The target is a DUF2505 domain-containing protein from Nigerium.

Target sequence: MKLTARHHFKASPDRVLAMLTDPAFLAHACERLGAHSHEVTVDGEASGSPTTSTRAVVEAPSEVSRFIGKTLTVVQTVAWGPRTASGGRDGRLDIAVPGLPVTLTGAAALSGTDAETSIDYDGELTVNVPFVGRQIEEQAAPEITGVLNSQQAIGEEWLATH

Starting minibinder sequence: GSEEYEELEEAVPAFFERKFSSPTLQRAAILLYAIAVIAGNEEAFEDAQDDILEEHGEDDEELQEVFEIVLEIYEAWYNGNLDAIAEILR

Folding the sequences together gives this model.
Amino acid sequence: MKLTARHHFKASPDRVLAMLTDPAFLAHACERLGAHSHEVTVDGEASGSPTTSTRAVVEAPSEVSRFIGKTLTVVQTVAWGPRTASGGRDGRLDIAVPGLPVTLTGAAALSGTDAETSIDYDGELTVNVPFVGRQIEEQAAPEITGVLNSQQAIGEEWLATH
Amino acid sequence: GSEEYEELEEAVPAFFERKFSSPTLQRAAILLYAIAVIAGNEEAFEDAQDDILEEHGEDDEELQEVFEIVLEIYEAWYNGNLDAIAEILR
């Protein structure tokens, strides 16, 4: 199932990337989204081609918590490329939930001016459950969209206070 | 994958929509099947049935039919018997 989002920030592309590759921001975002625990690593400098990795333990949906456990581990990796000719960035996003047949894989395109940045996310949600994976993807999509909207708001608040 | 499998990927969810009278029962069938596949054991399937019964009431005859059909499809899938699934959908 295809998922798209656009985030907008009143800050330069370099400042937005610095936020998205800041371990303090990534930890803060996990906490704001209700993670029970988190582990964040950043490999490389924001001026180069950094890779971020976030492992967050979150509460499992109540419908399934008795069967798969009370918590899920969500692993997110973003591999950022070097600054493009236009001053933006291209990124590769991979999200997995160990123990579940669920992945979200995609691209991020960060662009803008000294005053404003847009990030275009374009991803593929896959639930690899025989016969009913598409129906589960459709049921999960509104929840995923809600998390994406929260991530934008958290980033906007961070940039306003940092 | 096989052409049989690809046909079943459309046929199974369409069958749940046709067979069950409400979106709630259709979602219960999908959820129960997903739990069975992910957990891979009969105990998890029975526990999922108990949760669904608690939410919807234990006297629902249509819900009992959901459990039976989903179990049949899961067992056929577990045994690699796509022909048995096709028969259930008729």
């Amino acid at each position: 199932m295809k998922l798209t989002a656009r985030h907008h920030f009143k800050a330069s592309p370099d400042r937005v990337l610095a936020m998205l590759t800041d371990p303090a921001f990534l930890a803060h975002a996990c906490e704001r989204l209700g993670a029970h625990s988190h582990e964040v690593t950043v490999d490389g400098e924001a001026s180069g081609s950094p890779t971020t990795s976030t492992r967050a333990v979150v509460e499992a949906p109540s419908e399934v918590s008795r069967f798969i456990g009370k918590t899920l581990t969500v692993v997110q990796t973003v591999a950022w490329g070097p600054r493009t000719a236009s001053g933006g960035r291209d990124g590769r996003l991979d999200i997995a939930v160990p123990g579940l047949p669920v992945t979200l894989t995609g691209a991020a395109a960060l662009s803008g001016t000294d005053a404003e940045t847009s990030i275009d996310y374009d991803g593929e949600l896959t639930v690899n459950v025989p016969f009913v994976g598409r129906q589960i993807e459709e049921q999960a999509a509104p929840e995923i969209t809600g998390v994406l909207n929260s991530q934008q708001a958290i980033g906007e608040e961070w940039l306003a206070t940092h | 994958g096989s052409e049989e499998y690809e046909e079943l990927e459309e046929a199974v969810p369409a069958f749940f929509e046709r067979k069950f009278s409400s979106p709630t029962l259709q979602r219960a069938a999908i959820l129960l099947y997903a739990i069975a596949v992910i957990a891979g054991n009969e105990e998890a399937f029975e526990d999922a049935q108990d949760d669904i019964l608690e939410e919807h009431g234990e006297d629902d005859e249509e819900l009992q039919e959901v459990f039976e059909i989903v179990l049949e499809i899961y067992e056929a899938w577990y045994n690699g018997n796509l022909d048995a699934i096709a028969e259930i959908l008729r």

Every structure and binding effect described here is a computed prediction, not a measurement.

Q: The binder's E9, in helix 1, rests against the target's F131. Is the swap E9->R predicted to impair binding?

A: No, predicted binding improves, and this variant becomes the current lead. R9 only grazes F131, but the binder's Y5, I38 and I73 pick up target P130, V129 and F131 respectively, while its I30 loses target I136. The gain may come from this resettling around the target's loop.

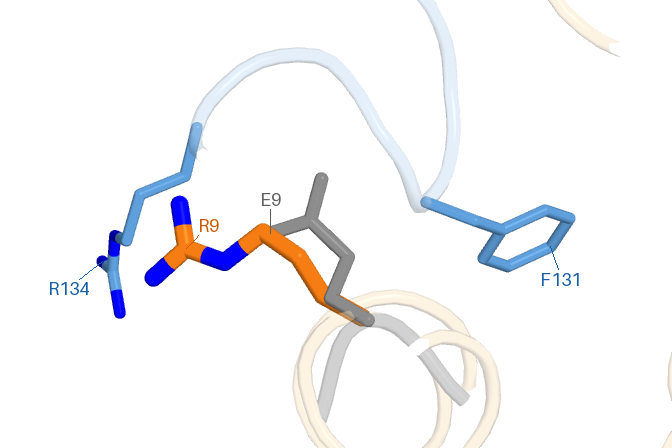
E9->R near target F131 and R134, with the old side chain gray, the new one orange and the target's residues blue. Here and below, any dashes link polar atoms that lie close in one sampled model; the text goes by what most predictions agree on, which may be fewer bonds.

Q: In binder helix 1, R9 grazes target F131 and F16 grazes target V132. Do R9->V and F16->M together hurt modelled binding?

A: Yes, badly, so the current lead stands. V9 remains at the edge of F131, M16 settles against V132, and binder I38 loses target V129. Binder R27 and I30 even gain contacts, so the contacts do not readily explain the drop, and neither swap can be blamed alone.

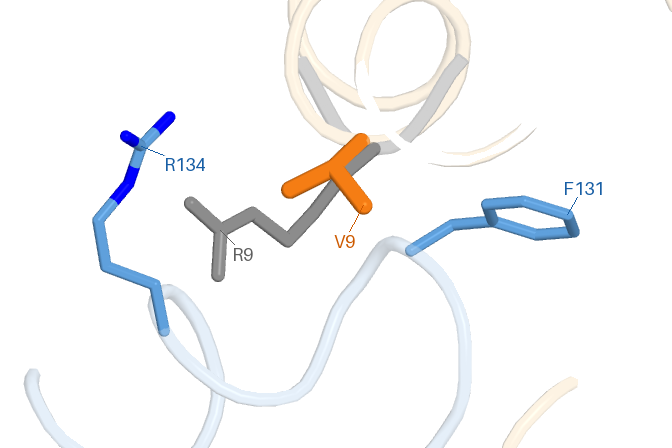
R9->V with target F131 and R134.

Q: The binder's A39, in helix 2, just brushes target F67. Rank A39->L against the current lead: which is predicted to bind more strongly?

A: Neither; they look equivalent, and A39 stays. The larger leucine still only brushes F67. Among other shifts, binder R27 gains a hydrogen bond to target Q139 while binder D51 loses its salt bridge to target R66, so gains and losses may cancel.

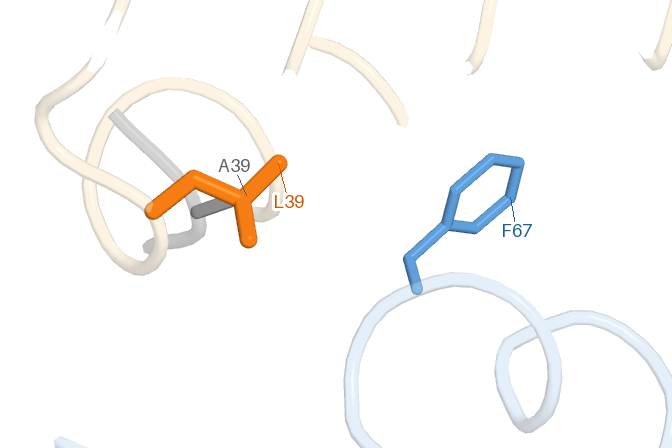
A39->L with target F67.

Q: The binder's P13, in helix 1, lies against target Q135. Can the P13->D variant be expected to out-bind the current lead?

A: No, it falls far short and is dropped. It cannot be placed reliably on the target, so its contacts are unknown. Perhaps a charged aspartate is costly to shield from water where proline's compact, nonpolar ring fits.

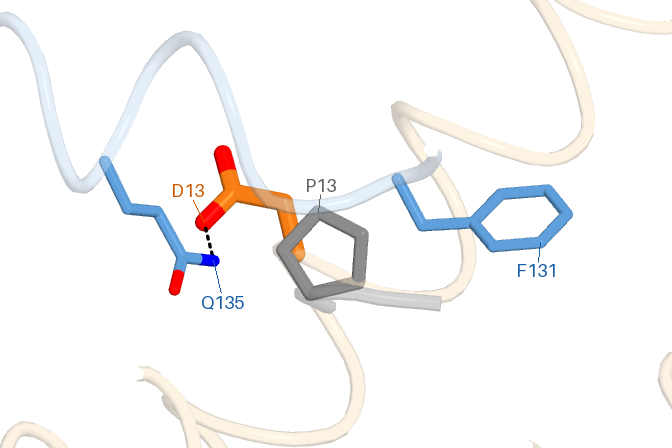
P13->D with target F131 and Q135.

Q: Binder L8, in helix 1, touches target F131, and binder D47, in helix 3, touches target F67. What is your call on L8->W with D47->L: keep, cut, or indifferent?

A: Cut; predicted binding worsens sharply, and no dependable arrangement of the complex emerges. Bulky tryptophan might crowd F131, or removing the acid near target R66 might matter. This round cannot separate the two.

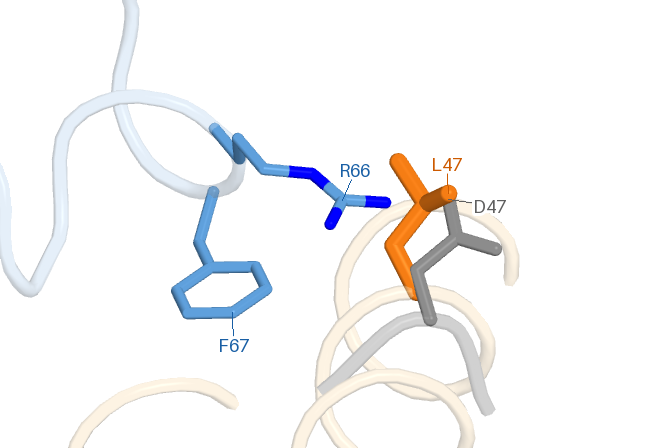
D47->L with target R66 and F67.

Q: The binder's F16, in helix 1, makes only glancing contact with target V132. Does F16->K impair computed binding?

A: Yes, severely, and F16 stays. The variant has no trustworthy placement on the target. Given the earlier loss in the pair containing methionine, one inference is that the aromatic ring supports the binder's own packing in a way that flexible chains do not.

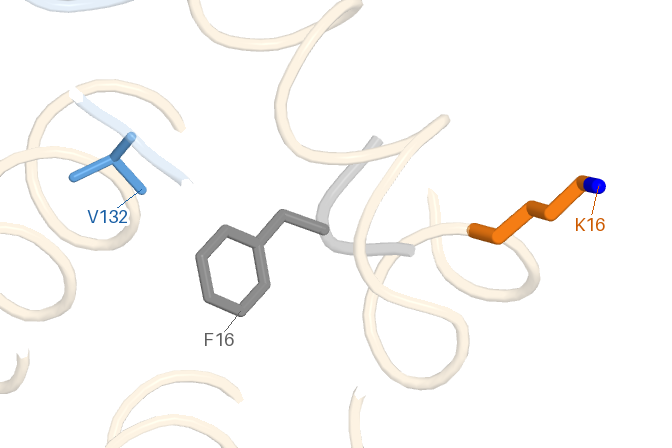
F16->K with target V132, the variant laid onto the earlier design's pose.

Q: In binder helix 3, D47 and A48 both lie against target F67. Are D47->I and A48->Q together expected to hurt binding?

A: Yes, heavily, and both are discarded. I47 has no lasting contact with the target, while Q48 still meets F67. Elsewhere, binder I38 loses target V129, though binder R9 and I30 gain contacts. Position 47 may prefer an acid, or glutamine may be too large and polar for alanine's place.

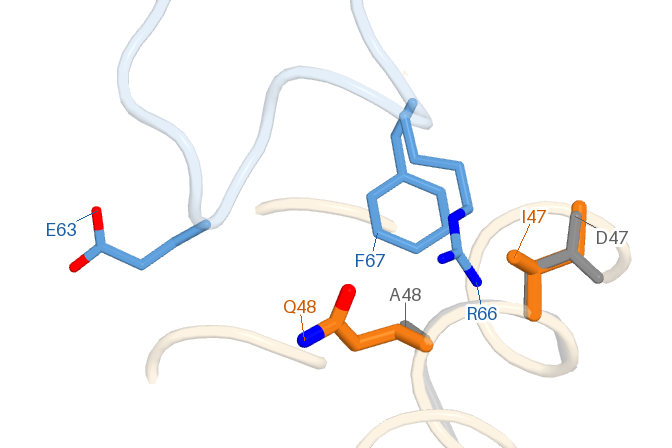
D47->I and A48->Q with target E63, R66 and F67.

Q: Binder Y33, in helix 2, spans target V129, P130, F131 and V132, while binder I52, in helix 3, has no consistent target contact. Rank Y33->F with I52->L against the current lead: which has the stronger predicted binding?

A: The variant appears stronger and becomes the current lead. F33 touches just P130 and F131, and L52 stays off the target. Shedding tyrosine's hydroxyl may suit this nonpolar loop, but leucine could also help within the binder, so the credit belongs to the pair.

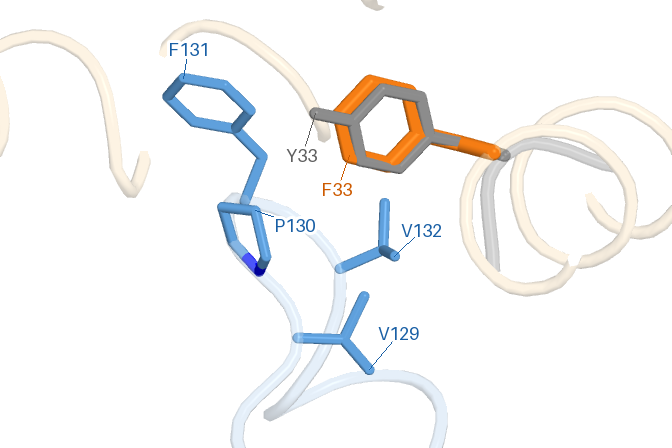
Y33->F with target V129, P130, F131 and V132.

Q: Binder Y5, in helix 1, sits against target P130 and F131 and hydrogen-bonds to the F131 backbone. Can Y5->F out-bind the current lead in the prediction?

A: No, it ties, and Y5 stays. F5 keeps the ring contacts without the hydrogen bond, and binder P13 gains contact with F131. Target R134 loses both its salt bridge to binder E10 and its closeness to the like-charged binder R9. The ring seems to matter more than the hydroxyl.

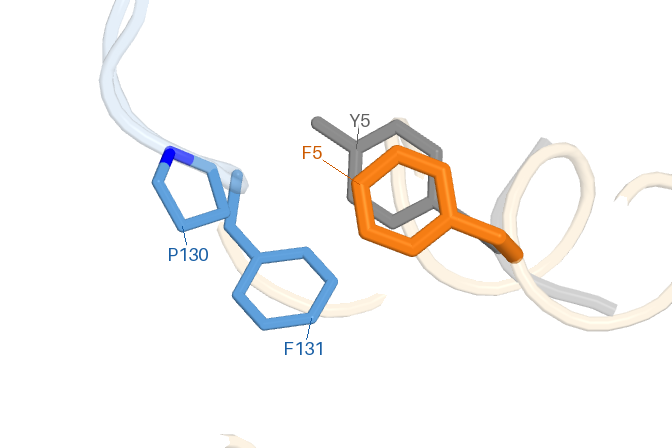
Y5->F with target P130 and F131.

Q: The binder's D47, in helix 3, leans on target F67. Is D47->E a keep, a cut, or indifferent?

A: Indifferent; modelled binding is flat, so D47 remains. E47 still meets F67. Glutamate adds a carbon but preserves the charge, which may be why it is tolerated.

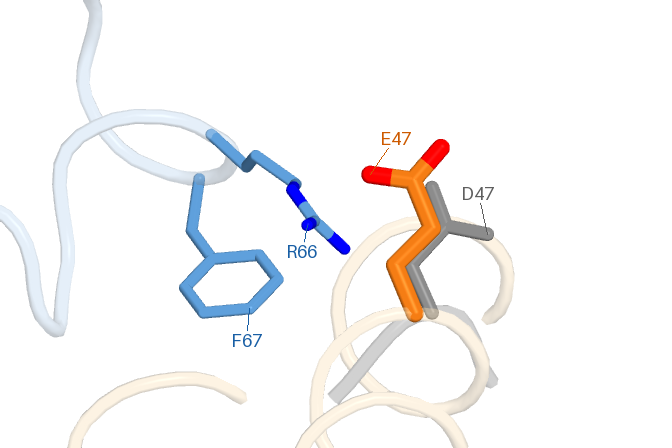
D47->E with target R66 and F67.

Q: The binder's A11, in helix 1, has no regular partner on the target. Is A11->E predicted to impair binding?

A: No; predicted binding is left intact, and the current lead is unchanged. E11 finds no partner either, so its charge probably faces the water.

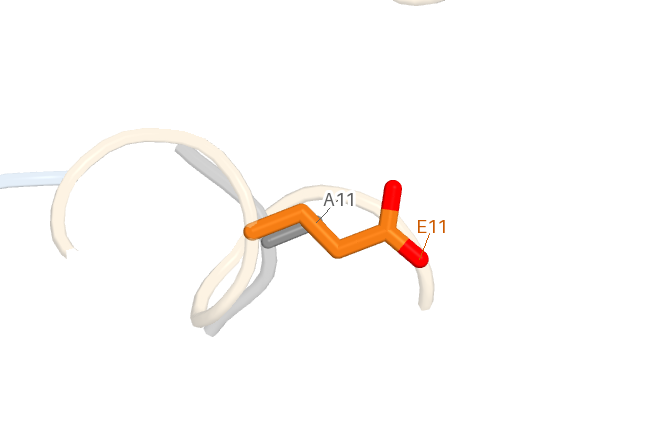
A11->E, with no target residue close enough to be drawn.

Q: Binder I35, in helix 2, touches target F67. Binder D51, in helix 3, touches target R66 and F67 and forms a salt bridge with R66. Do I35->V and D51->E hurt computed binding?

A: No, it is essentially unchanged, and neither swap is adopted. V35 still reaches F67, and E51 meets R66 and F67 without the salt bridge. That particular bridge appears dispensable when the packing survives.

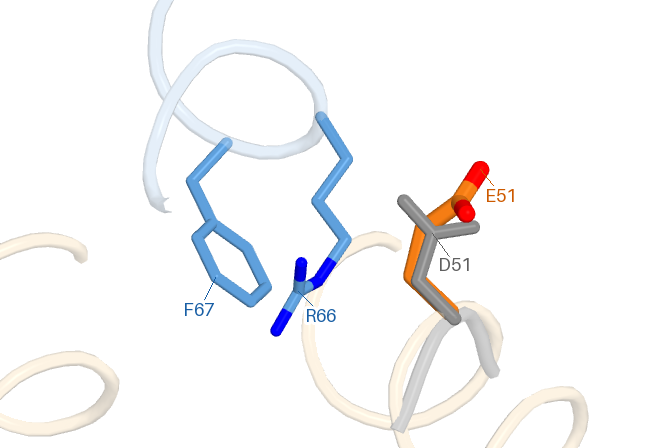
D51->E with target R66 and F67, the old binder laid onto the new pose.

Q: Binder R9, in helix 1, sits near the like charge of target R134, and binder L31, in helix 2, skims target V64. Rank R9->E with L31->F against the current lead: which is modelled to bind more strongly?

A: The variant appears stronger and takes over as the current lead. The restored E9 lies against target F131 and hydrogen-bonds to its backbone, while F31 meets target F67. Binder Y5 loses its hydrogen bond to F131, and binder E10 its salt bridge to R134. Ring-to-ring packing and relief of charge repulsion are both plausible causes. Neither is isolated, and the first round favors arginine over glutamate in the starting design.

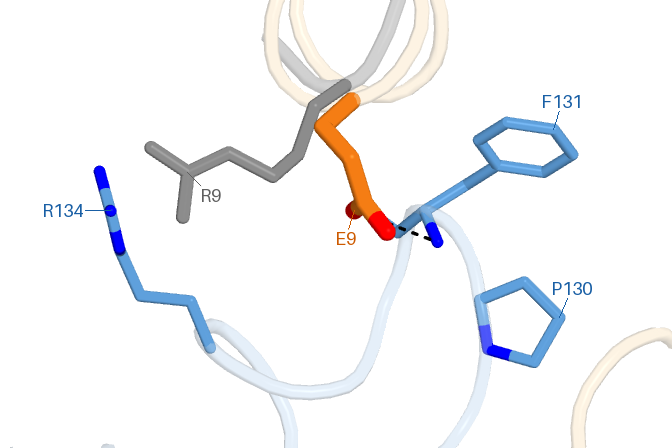
R9->E with target P130, F131 and R134.

Q: Binder R27, in helix 2, hardly reaches target Q139, and binder D51, in helix 3, forms a salt bridge with target R66. Can R27->H with D51->Y be expected to out-bind the current lead?

A: No, it ties and is set aside. H27 stays marginal, and Y51 lies against target R66 and F67. Binder D47 loses its packing against R66, but binder E54 forms a salt bridge there, possibly standing in for D51.

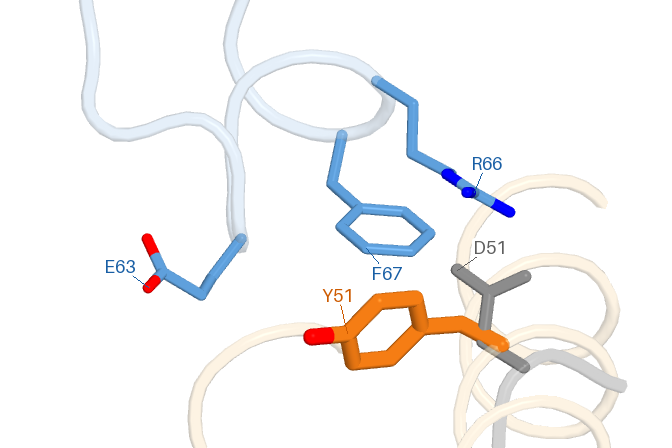
D51->Y with target E63, R66 and F67.

Q: In the current lead, D47 of helix 3 touches target R66 and F67 and has its own salt bridge to R66. What is your call on D47->E in this setting: keep, cut, or indifferent?

A: Indifferent; predicted binding is flat again, and D47 stays. E47 holds only the F67 contact. The nearby acid at binder position 51 may make the lost bridge affordable.

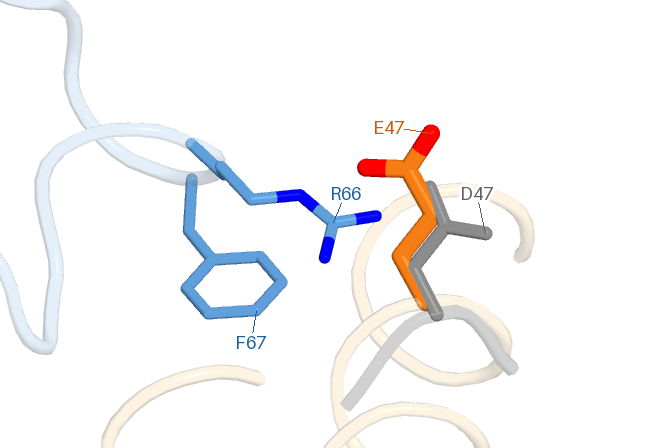
D47->E with target R66 and F67.

Q: The binder's W77, in helix 4, presses against target P130 and F131. Does W77->Y impair modelled binding?

A: No; it is left intact, and the current lead keeps W77. Y77 reaches the same target residues, which suggests that a smaller aromatic ring is enough.

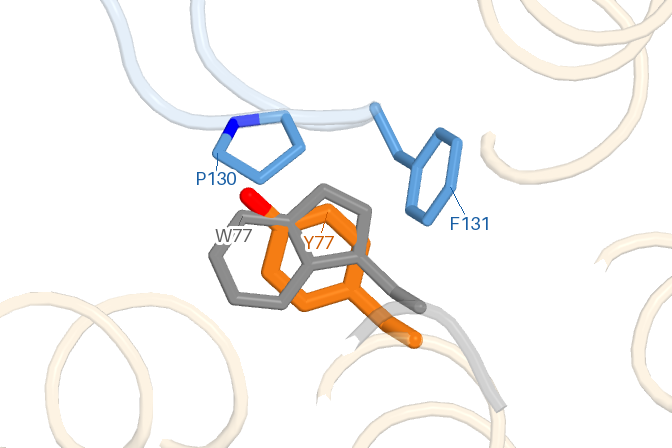
W77->Y with target P130 and F131.

Q: Binder E9, in helix 1, touches target F131 and hydrogen-bonds to its backbone, while binder W77, in helix 4, meets target P130 and F131. Are E9->N and W77->Y together predicted to hurt binding?

A: No, the prediction is essentially unchanged, and the current lead stands. N9 and Y77 preserve all those contacts. Because neutral asparagine also makes the hydrogen bond, position 9 seems not to need a negative charge.

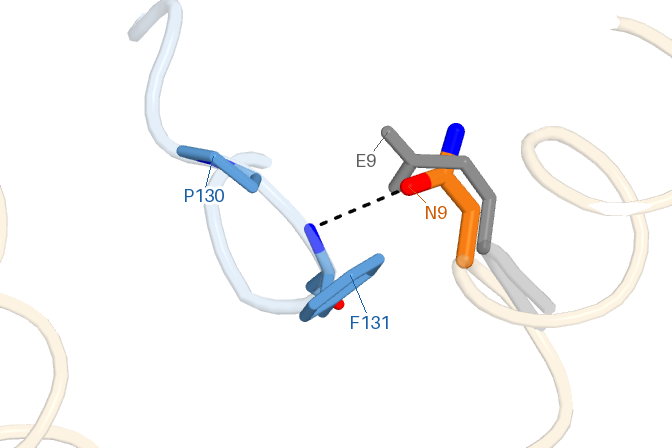
E9->N with target P130 and F131.

The best design overall comes from the round pairing R9->E with L31->F. It differs from the start by L31->F, Y33->F and I52->L, with position 9 back at glutamate. Its predicted binding is far better than the starting design's, and its interface is modelled with confidence.

Final sequence: GSEEYEELEEAVPAFFERKFSSPTLQRAAIFLFAIAVIAGNEEAFEDAQDDLLEEHGEDDEELQEVFEIVLEIYEAWYNGNLDAIAEILR

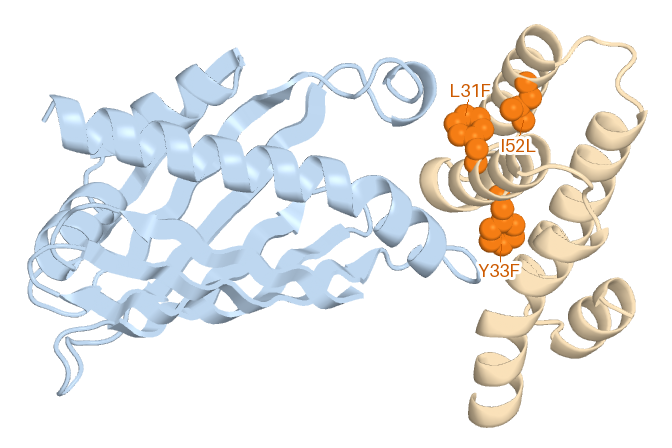
The whole final complex, with the target pale blue, the binder pale orange and the side chains that differ from the start as orange spheres.

The predictions favor a binder that surrounds the target's loop from V129 to V132 with nonpolar side chains. Binder Y5, L8, V12, F33, I73, W77 and I85 gather around target F131, while binder F16, I30, V37 and I38 cover its neighbors. Either aromatic residue tried serves at binder positions 5 and 77, and at position 9 either glutamate or asparagine can bond to the F131 backbone.

At the target's other patch, they favor hydrophobic packing against F67 from binder F31, I35 and A48, with an acid near target R66, though no single salt bridge looks essential. Phenylalanine at binder positions 31 and 33 belongs to the favored design, but each arrives with a second swap, so its own contribution is uncertain.

The clearest things to avoid are aspartate in place of binder P13 and lysine in place of binder F16, each of which alone causes a large predicted loss. The predictions also strongly disfavor R9->V with F16->M, L8->W with D47->L, and D47->I with A48->Q, though these can be judged only as pairs.